# Reshaping a minibinder for dITP/XTP pyrophosphatase

The target is dITP/XTP pyrophosphatase from Bifidobacterium animalis subsp. lactis, a type of enzyme that clears noncanonical purine nucleotides. All structures and effects on binding described here are computed predictions, not measurements.

Target sequence: MNIVVATHNEGKLVEIRDILAEEFGDGAHDIELVSAGSLGLPDPVETGITFEANALLKARFVARLTGLPAIADDSGLIVDVMGNAPGILSARWAGEHGNDAANIDLLLAQIEDIPDDDRTARFRCAAALVVPIAAEEDVADFEADPSDGMDDGDGLVDARETVVLGEMPGTIVRHPHGSNGFGYDPIFMPDEQPAGAEESGELLTSAEMTPEQKNAISHRGKALRALMPAIRELVETGE

Starting binder, 64 residues: SSEERKRELKKEILELAEELLKNEDLPPIVRIIVENIQEMIKRGVKFTLYELKAYLEFLKKYAQ

Co-folded model of the target and the binder:
């Protein structure tokens, strides 16, 4: 079974494969993951106003283009005092897309006077699975209706769609610490800490954690694990 | 018009897909996708201009 992941980041495929192996054991070998990037597929324009909408938009785009099941995610940082900003704008908070240093500097400047206990935040990830409905299924009569596939599909009979969320709660620290990860990791201190960190008083930002420590508590890992029941249904119905 | 442009893109897509399927070295997953593109267009599935342009770019990557 082929599943396309709507990403240009091969590290996401590794993460998804690890979770599939956890869920399916040896049966994970029957699932072939391929990135949209490796296929040369373009990215859709992300016009959604929520993480869920953007994840679905990406998964729908890839599923329509390939006719194959597709997985996508969308994530960002939510800071309570900023009215849940930067949210879906996380990667371009300071204007230029992907300028992590500028994004961090702007965010810290905006909440400079907020007391430590009120700097609550979380990373959020939406993960989506979109499964095209094949002509041989019980809904084949709906596919013969021109309206079912003619208008880019409203999703009623053209695909099965699942969206799940995962979150990593924490706080925004006053100065960047650590050099691992990306984005806002140097200013984000997760509530969940590695063993021994709370006892020593040496609490870590996400950028001070090893990749393994971060992945164990990450919003993306939680969202992907929450998606596994839908993937199990896909595998078990046999397409 | 937009509909005229879509018809032109669909014709180009179908021509390129037919040529690609003659390539015995085409990766199996790419062959599945190309065949799906042909089937959906032949069945009259509606696509946006952006989706049709995306198909054309995909097919060109594997052509030649």
């Amino acid at each position: 079974m082929n599943i396309v992941v709507a990403t240009h980041n091969e590290g996401k495929l590794v993460e998804i494969r690890d979770i599939l192996a956890e869920e399916f054991g040896d049966g994970a070998h029957d699932i072939e993951l391929v990135s949209a990037g490796s296929l040369g597929l373009p990215d859709p324009v992300e016009t959604g106003i929520t993480f869920e909408a953007n994840a679905l938009l990406k998964a729908r785009f890839v599923a329509r283009l390939t006719g194959l099941p597709a997985i996508a995610d969308d994530s960002g940082l939510i800071v309570d005092v900023m009215g849940n900003a930067p949210g879906i704008l996380s990667a371009r908070w300071a204007g230029e897309h992907g300028n992590d240093a500028a994004n961090i500097d702007l965010l810290l400047a905006q909440i400079e006077d907020i007391p430590d206990d009120d700097r609550t935040a979380r990373f959020r990830c939406a993960a989506a699975l979109v499964v095209p409905i094949a002509a041989e299924e019980d809904v084949a009569d709906f596919e013969a209706d021109p309206s079912d596939g003619m208008d880019d599909g409203d999703g009623l009979v053209d695909a099965r769609e699942t969206v799940v969320l995962g979150e990593m709660p924490g706080t925004i620290v006053r100065h960047p610490h650590g050099s691992n990860g990306f984005g806002y990791d140097p200013i984000f201190m997760p509530d969940e800490q590695p063993a021994g960190a709370e006892e020593s008083g040496e609490l870590l930002t996400s950028a001070e954690m090893t990749p393994e420590q971060k992945n164990a508590i990450s919003h993306r890992g939680k969202a992907l694990r929450a998606l596994m029941p839908a993937i199990r249904e896909l595998v078990e119905t046999g397409e | 018009s937009s509909e005229e442009r879509k018809r032109e893109l669909k014709k180009e897509i179908l021509e390129l897909a037919e040529e690609l399927l003659k390539n015995e070295d085409l990766p199996p997953i790419v062959r599945i996708i190309v065949e799906n593109i042909q089937e959906m267009i032949k069945r009259g599935v509606k696509f946006t201009l952006y989706e049709l342009k995306a198909y054309l770019e995909f097919l060109k990557k594997y052509a030649q």

The target site has a hydrophobic patch, including L39, L41, L65 and L68, with F61 and positively charged R64 alongside. The starting binder, our first working design, meets it with helix 2, helix 3 and the loop between them.

## 1. I33->W + T48->Y + E51->V

With I33->W + T48->Y + E51->V in place, the binder is predicted to bind far worse, so the working design stays unchanged. Originally, binder I33 rests against target L39, T66 and L68, binder E51 forms a salt bridge with target R64, and loop residue T48 has no consistent partner. The mutant cannot be placed reliably on the target. Crowding by tryptophan and loss of the charge pair are both plausible causes, but this design cannot separate the three mutations.

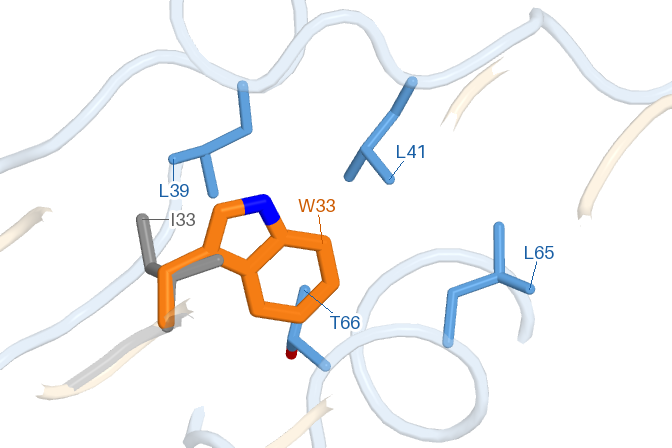
I33->W near target L39, L41, L65 and T66, with the old binder overlaid on the new pose, the old side chain gray, the new one orange and target residues blue. Here and below, any dashes link polar atoms that lie close in one sampled model; a bond that most other predictions lack is treated as absent in the text.

## 2. K46->R

Relative to the working design, K46->R seems to leave predicted complex formation unaffected, and it is not kept. Either loop residue hydrogen-bonds to target R64 through its backbone. Arginine also reaches an acidic target loop, forming salt bridges with D152 and D154. Such pairs may earn little because water already solvates the charges well.

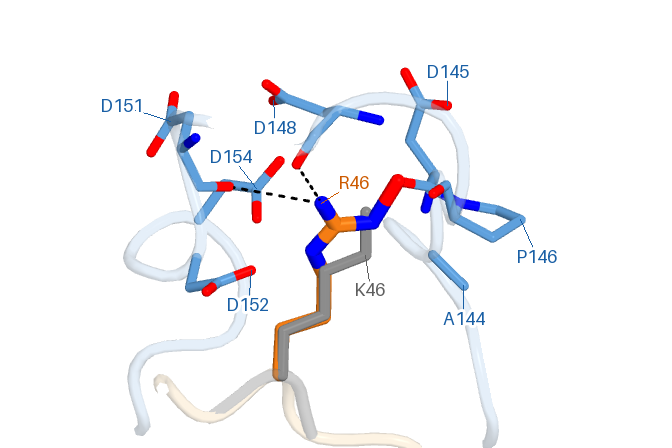
K46->R with target residues including D145, D152 and D154.

## 3. A54->G

The A54->G mutant looks like an improvement in predicted binding and becomes the working design. In helix 3, alanine sits against target P42, which glycine only grazes. Binder F47 and Y55 also lose interactions with target R64. Removing a methyl group might let the helix settle differently, but the contacts do not explain the gain.

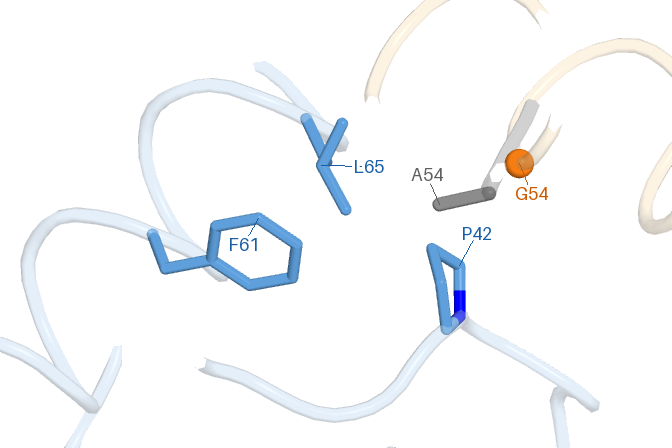
A54->G beside target P42, F61 and L65.

## 4. F47->E

Taken alone, F47->E is expected to make binding much weaker, and it is dropped. The loop phenylalanine brushes target R64, whereas glutamate forms a salt bridge with it and touches target F61. However, the binder shifts: its E51 loses the salt bridge to R64, and its K46 and Y50 lose hydrogen bonds to target R64 and D43. The new carboxylate may compete for an arginine that already has good partners.

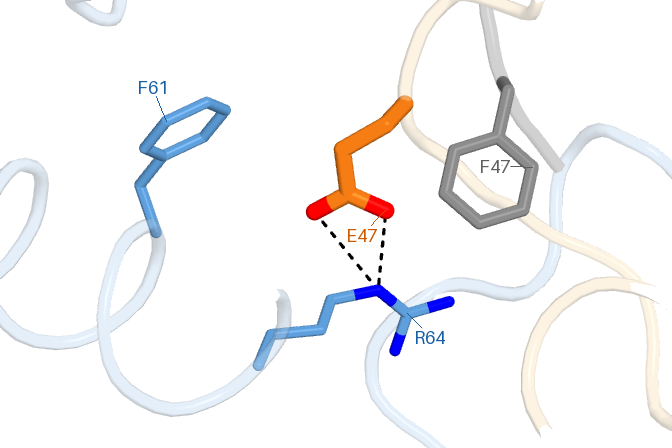
F47->E beside target F61 and R64.

## 5. V45->W

By prediction, V45->W probably lowers affinity, so valine stays. In the binder's loop, valine touches target L156, while tryptophan also reaches A135 and V157. The binder moves, bringing its E3 close to target D141. Accommodating the large ring, or bringing like charges together, may cost more than the added packing returns.

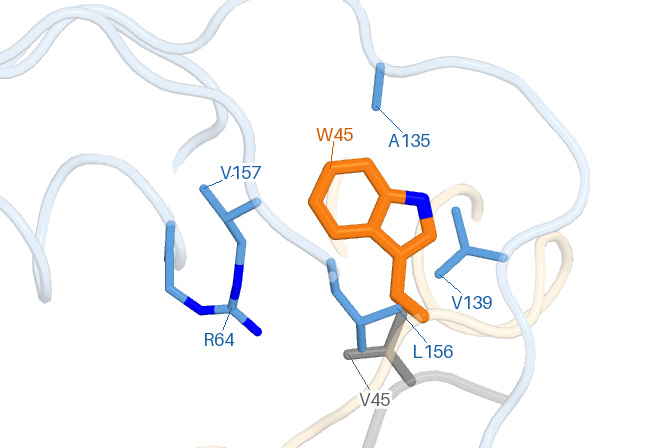
V45->W with target residues including A135, L156 and V157.

## 6. F58->M

After F58->M, the binder is expected to roughly match the working design in affinity, and the mutation is set aside. Phenylalanine in helix 3 lies against target L39 and L41. Methionine only skims them, and binder Y62 loses its hydrogen bond to the L39 backbone. New hydrogen bonds from binder E3 to target S147 and D148 may compensate.

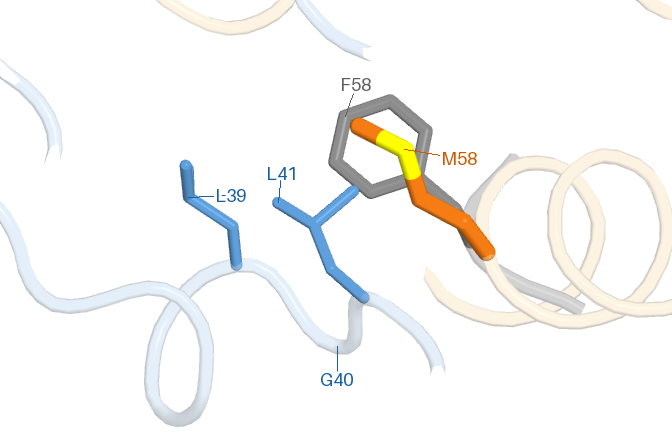
F58->M beside target L39, G40 and L41.

## 7. I29->W

With I29->W in place, modelled binding is far worse, and isoleucine is retained. From helix 2, it fits against target N2, V34, L39 and L68. Tryptophan gives up L39 and reaches target E32 and L33 as the binder repositions, leaving binder E3 near the like-charged target D145 and D151. The ring is probably too bulky for this spot, even though it is hydrophobic.

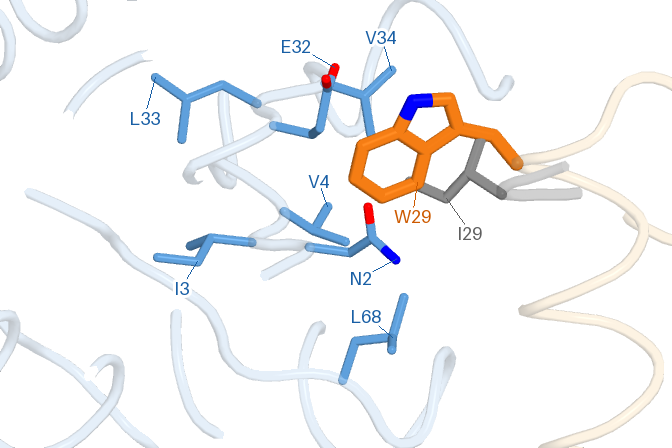
I29->W with target residues including N2, E32, L33, V34 and L68.

## 8. I37->Q

Relative to the working design, I37->Q is predicted to favor complex formation, and it is carried forward with A54->G. Both side chains, in helix 2, make only glancing contact with target L65. The gains appear nearby, where binder N36, F47 and E51 settle against target G67, R64 and F61, respectively. A polar amide may suit this lightly buried position and help indirectly.

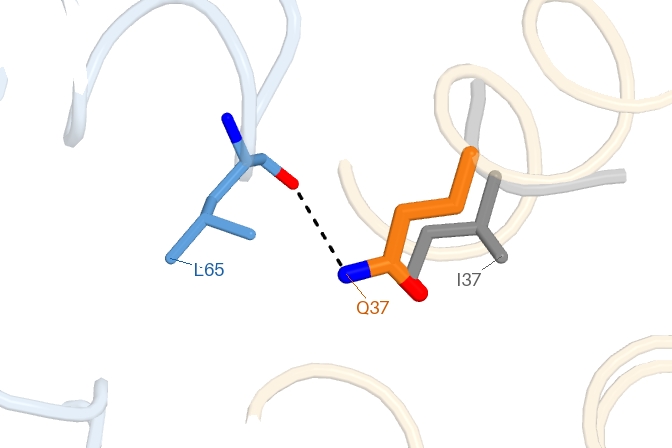
I37->Q beside target L65.

## 9. F47->Y

The F47->Y mutant looks like a wash for predicted affinity and is not adopted. Both rings lean on target R64, and tyrosine adds a hydrogen bond to its backbone as the binder shifts. That bond may merely repay the cost of taking the hydroxyl out of water.

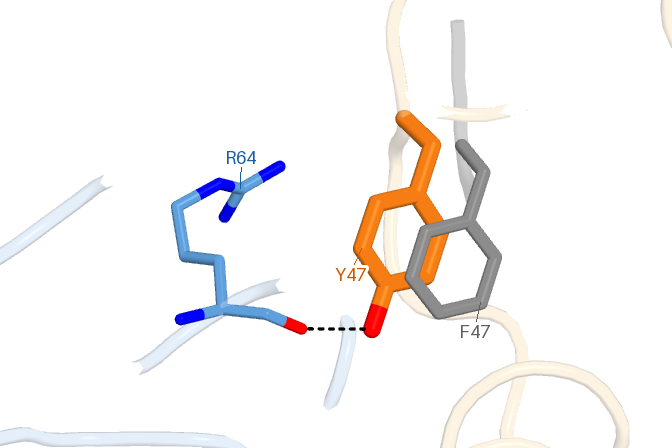
F47->Y beside target R64.

## 10. M40->N

Taken alone, the M40->N variant is predicted to bind about as tightly as the working design, which keeps methionine. In helix 2, methionine lightly touches target R64 and G67, while asparagine just reaches target V157. Binder N36 loses its contacts with target T66 and G67, but binder R7 picks up target G149, perhaps an even trade.

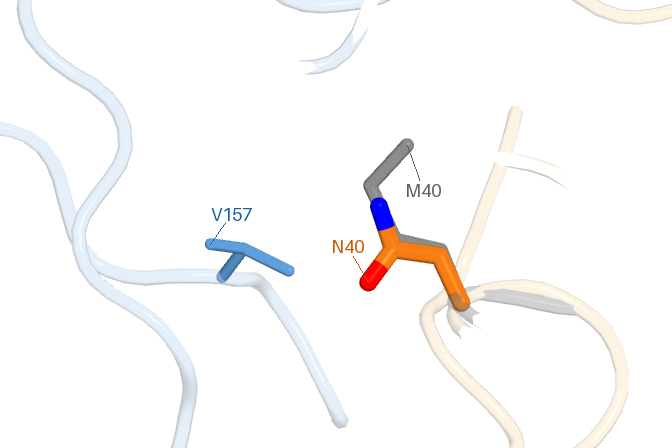
M40->N beside target V157.

## 11. E3->P + Y55->M + F58->M

In the prediction, E3->P + Y55->M + F58->M probably boosts affinity, and all three join the working design. In helix 1, E3 has no stable partner, whereas proline touches target G149. The methionines preserve the packing of the rings they replace, M55 against target L65 and M58 against target L39 and L41. The pose adjusts, and binder K61 and Y62 now hydrogen-bond to the backbone of target S38.

Removing a negative charge near the acidic loop may help, as may flexible side chains over the leucines. No single mutation can take the credit, and F58->M alone is neutral in design 6.

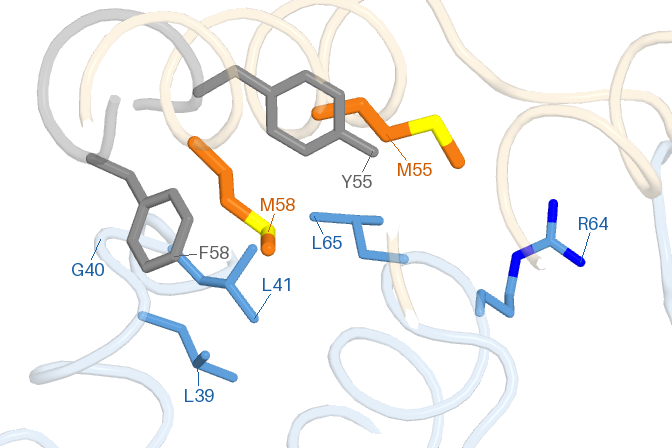
Y55->M + F58->M beside target L39, G40, L41, R64 and L65.

## 12. K46->L

After K46->L, computed affinity is about level with the working design, so lysine stays. The binder shifts and the side chain trades target D154 for A144, but its backbone hydrogen bond to target R64 survives. Since lysine, arginine and leucine fare alike, the backbone probably matters most here.

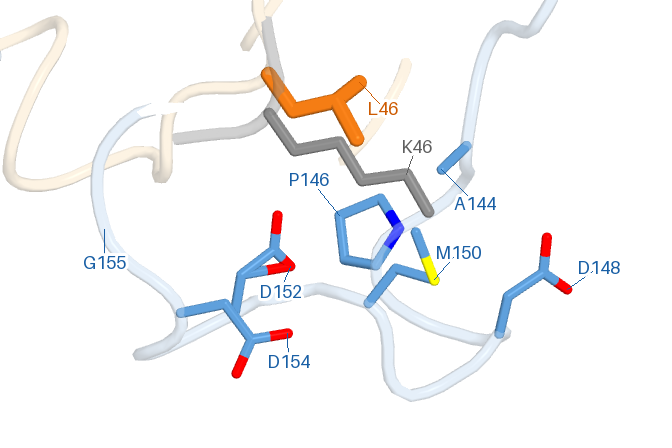
K46->L with target residues including A144 and D154.

## 13. R43->A

With R43->A in place, the binder is expected to bind about the same, and the mutation is left out. Neither residue at this helix 2 position holds a lasting target contact, which may explain the indifference. The pose changes and binder S2 and K6 gain hydrogen bonds to the acidic loop, without evident benefit.

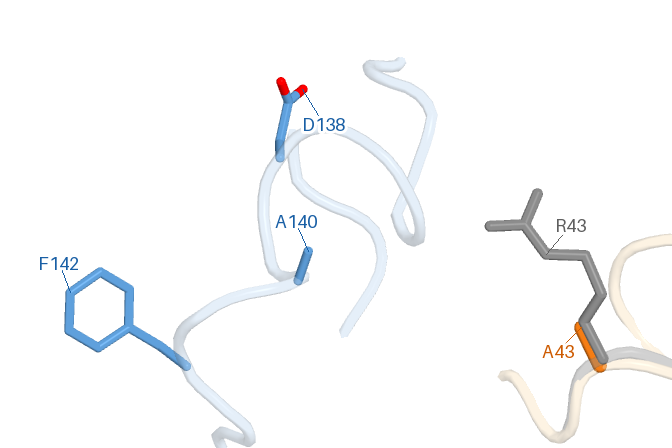
R43->A with target D138, A140 and F142.

## 14. R7->Y

Relative to the working design, R7->Y seems to leave modelled complex formation unchanged, and arginine remains. In helix 1, arginine has no regular partner, while tyrosine lies against target F142 and P146. Binder K6 also gains a salt bridge with target D152. This target loop may be too mobile to reward extra contacts.

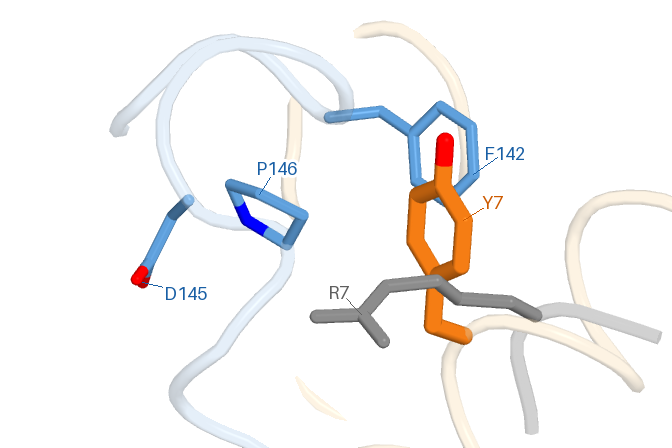
R7->Y beside target F142, D145 and P146.

## 15. I33->E

The I33->E mutant looks like a large step backward in predicted binding and is discarded. Isoleucine in helix 2 spans target L39, T66 and L68, but glutamate keeps only T66, and binder M58 also loses L39. Placing a carboxylate among leucines probably strips away its water without supplying a partner. Together with design 1, this suggests a need for a moderately sized hydrophobic residue, although tryptophan is never tested alone here.

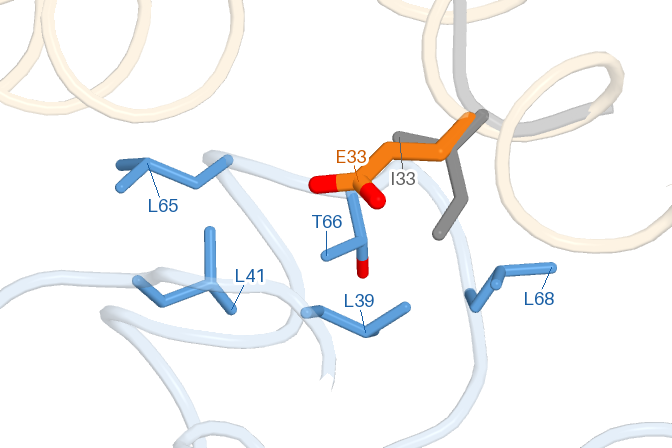
I33->E among target L39, L41, L65, T66 and L68.

## What this target wants from a binder

The best overall is design 11, which carries E3->P + I37->Q + A54->G + Y55->M + F58->M. It is predicted to bind far better than the starting binder, and its interface is modelled with confidence.

Final sequence: SSPERKRELKKEILELAEELLKNEDLPPIVRIIVENQQEMIKRGVKFTLYELKGMLEMLKKYAQ

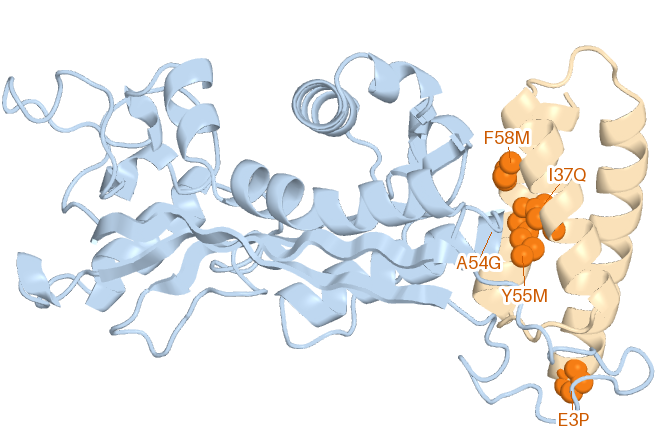
The final complex, with the target pale blue, the binder pale orange and side chains that differ from the start as orange spheres.

The predictions favor a hydrophobic core of well-fitted side chains: isoleucines at binder positions 29 and 33 over target V34, L39 and L68, and methionines at 55 and 58 over target L65, L39 and L41. The methionines show a benefit only as a set with proline at 3. Glycine at 54 and glutamine at 37 are each favored, though their effects may be indirect.

Around target R64, the favored arrangement is a salt bridge from binder E51, an aromatic ring at 47 and a backbone hydrogen bond from 46. Binder N36, Q37, Y50, K61 and Y62 complete the interface with hydrogen bonds to the target backbone.

The predictions disfavor tryptophan at binder positions 29 and 45, and negative charge at 33 or 47. They also give little reward for simply adding contacts to the acidic target loop, so judge each new contact by what it displaces as well as what it adds.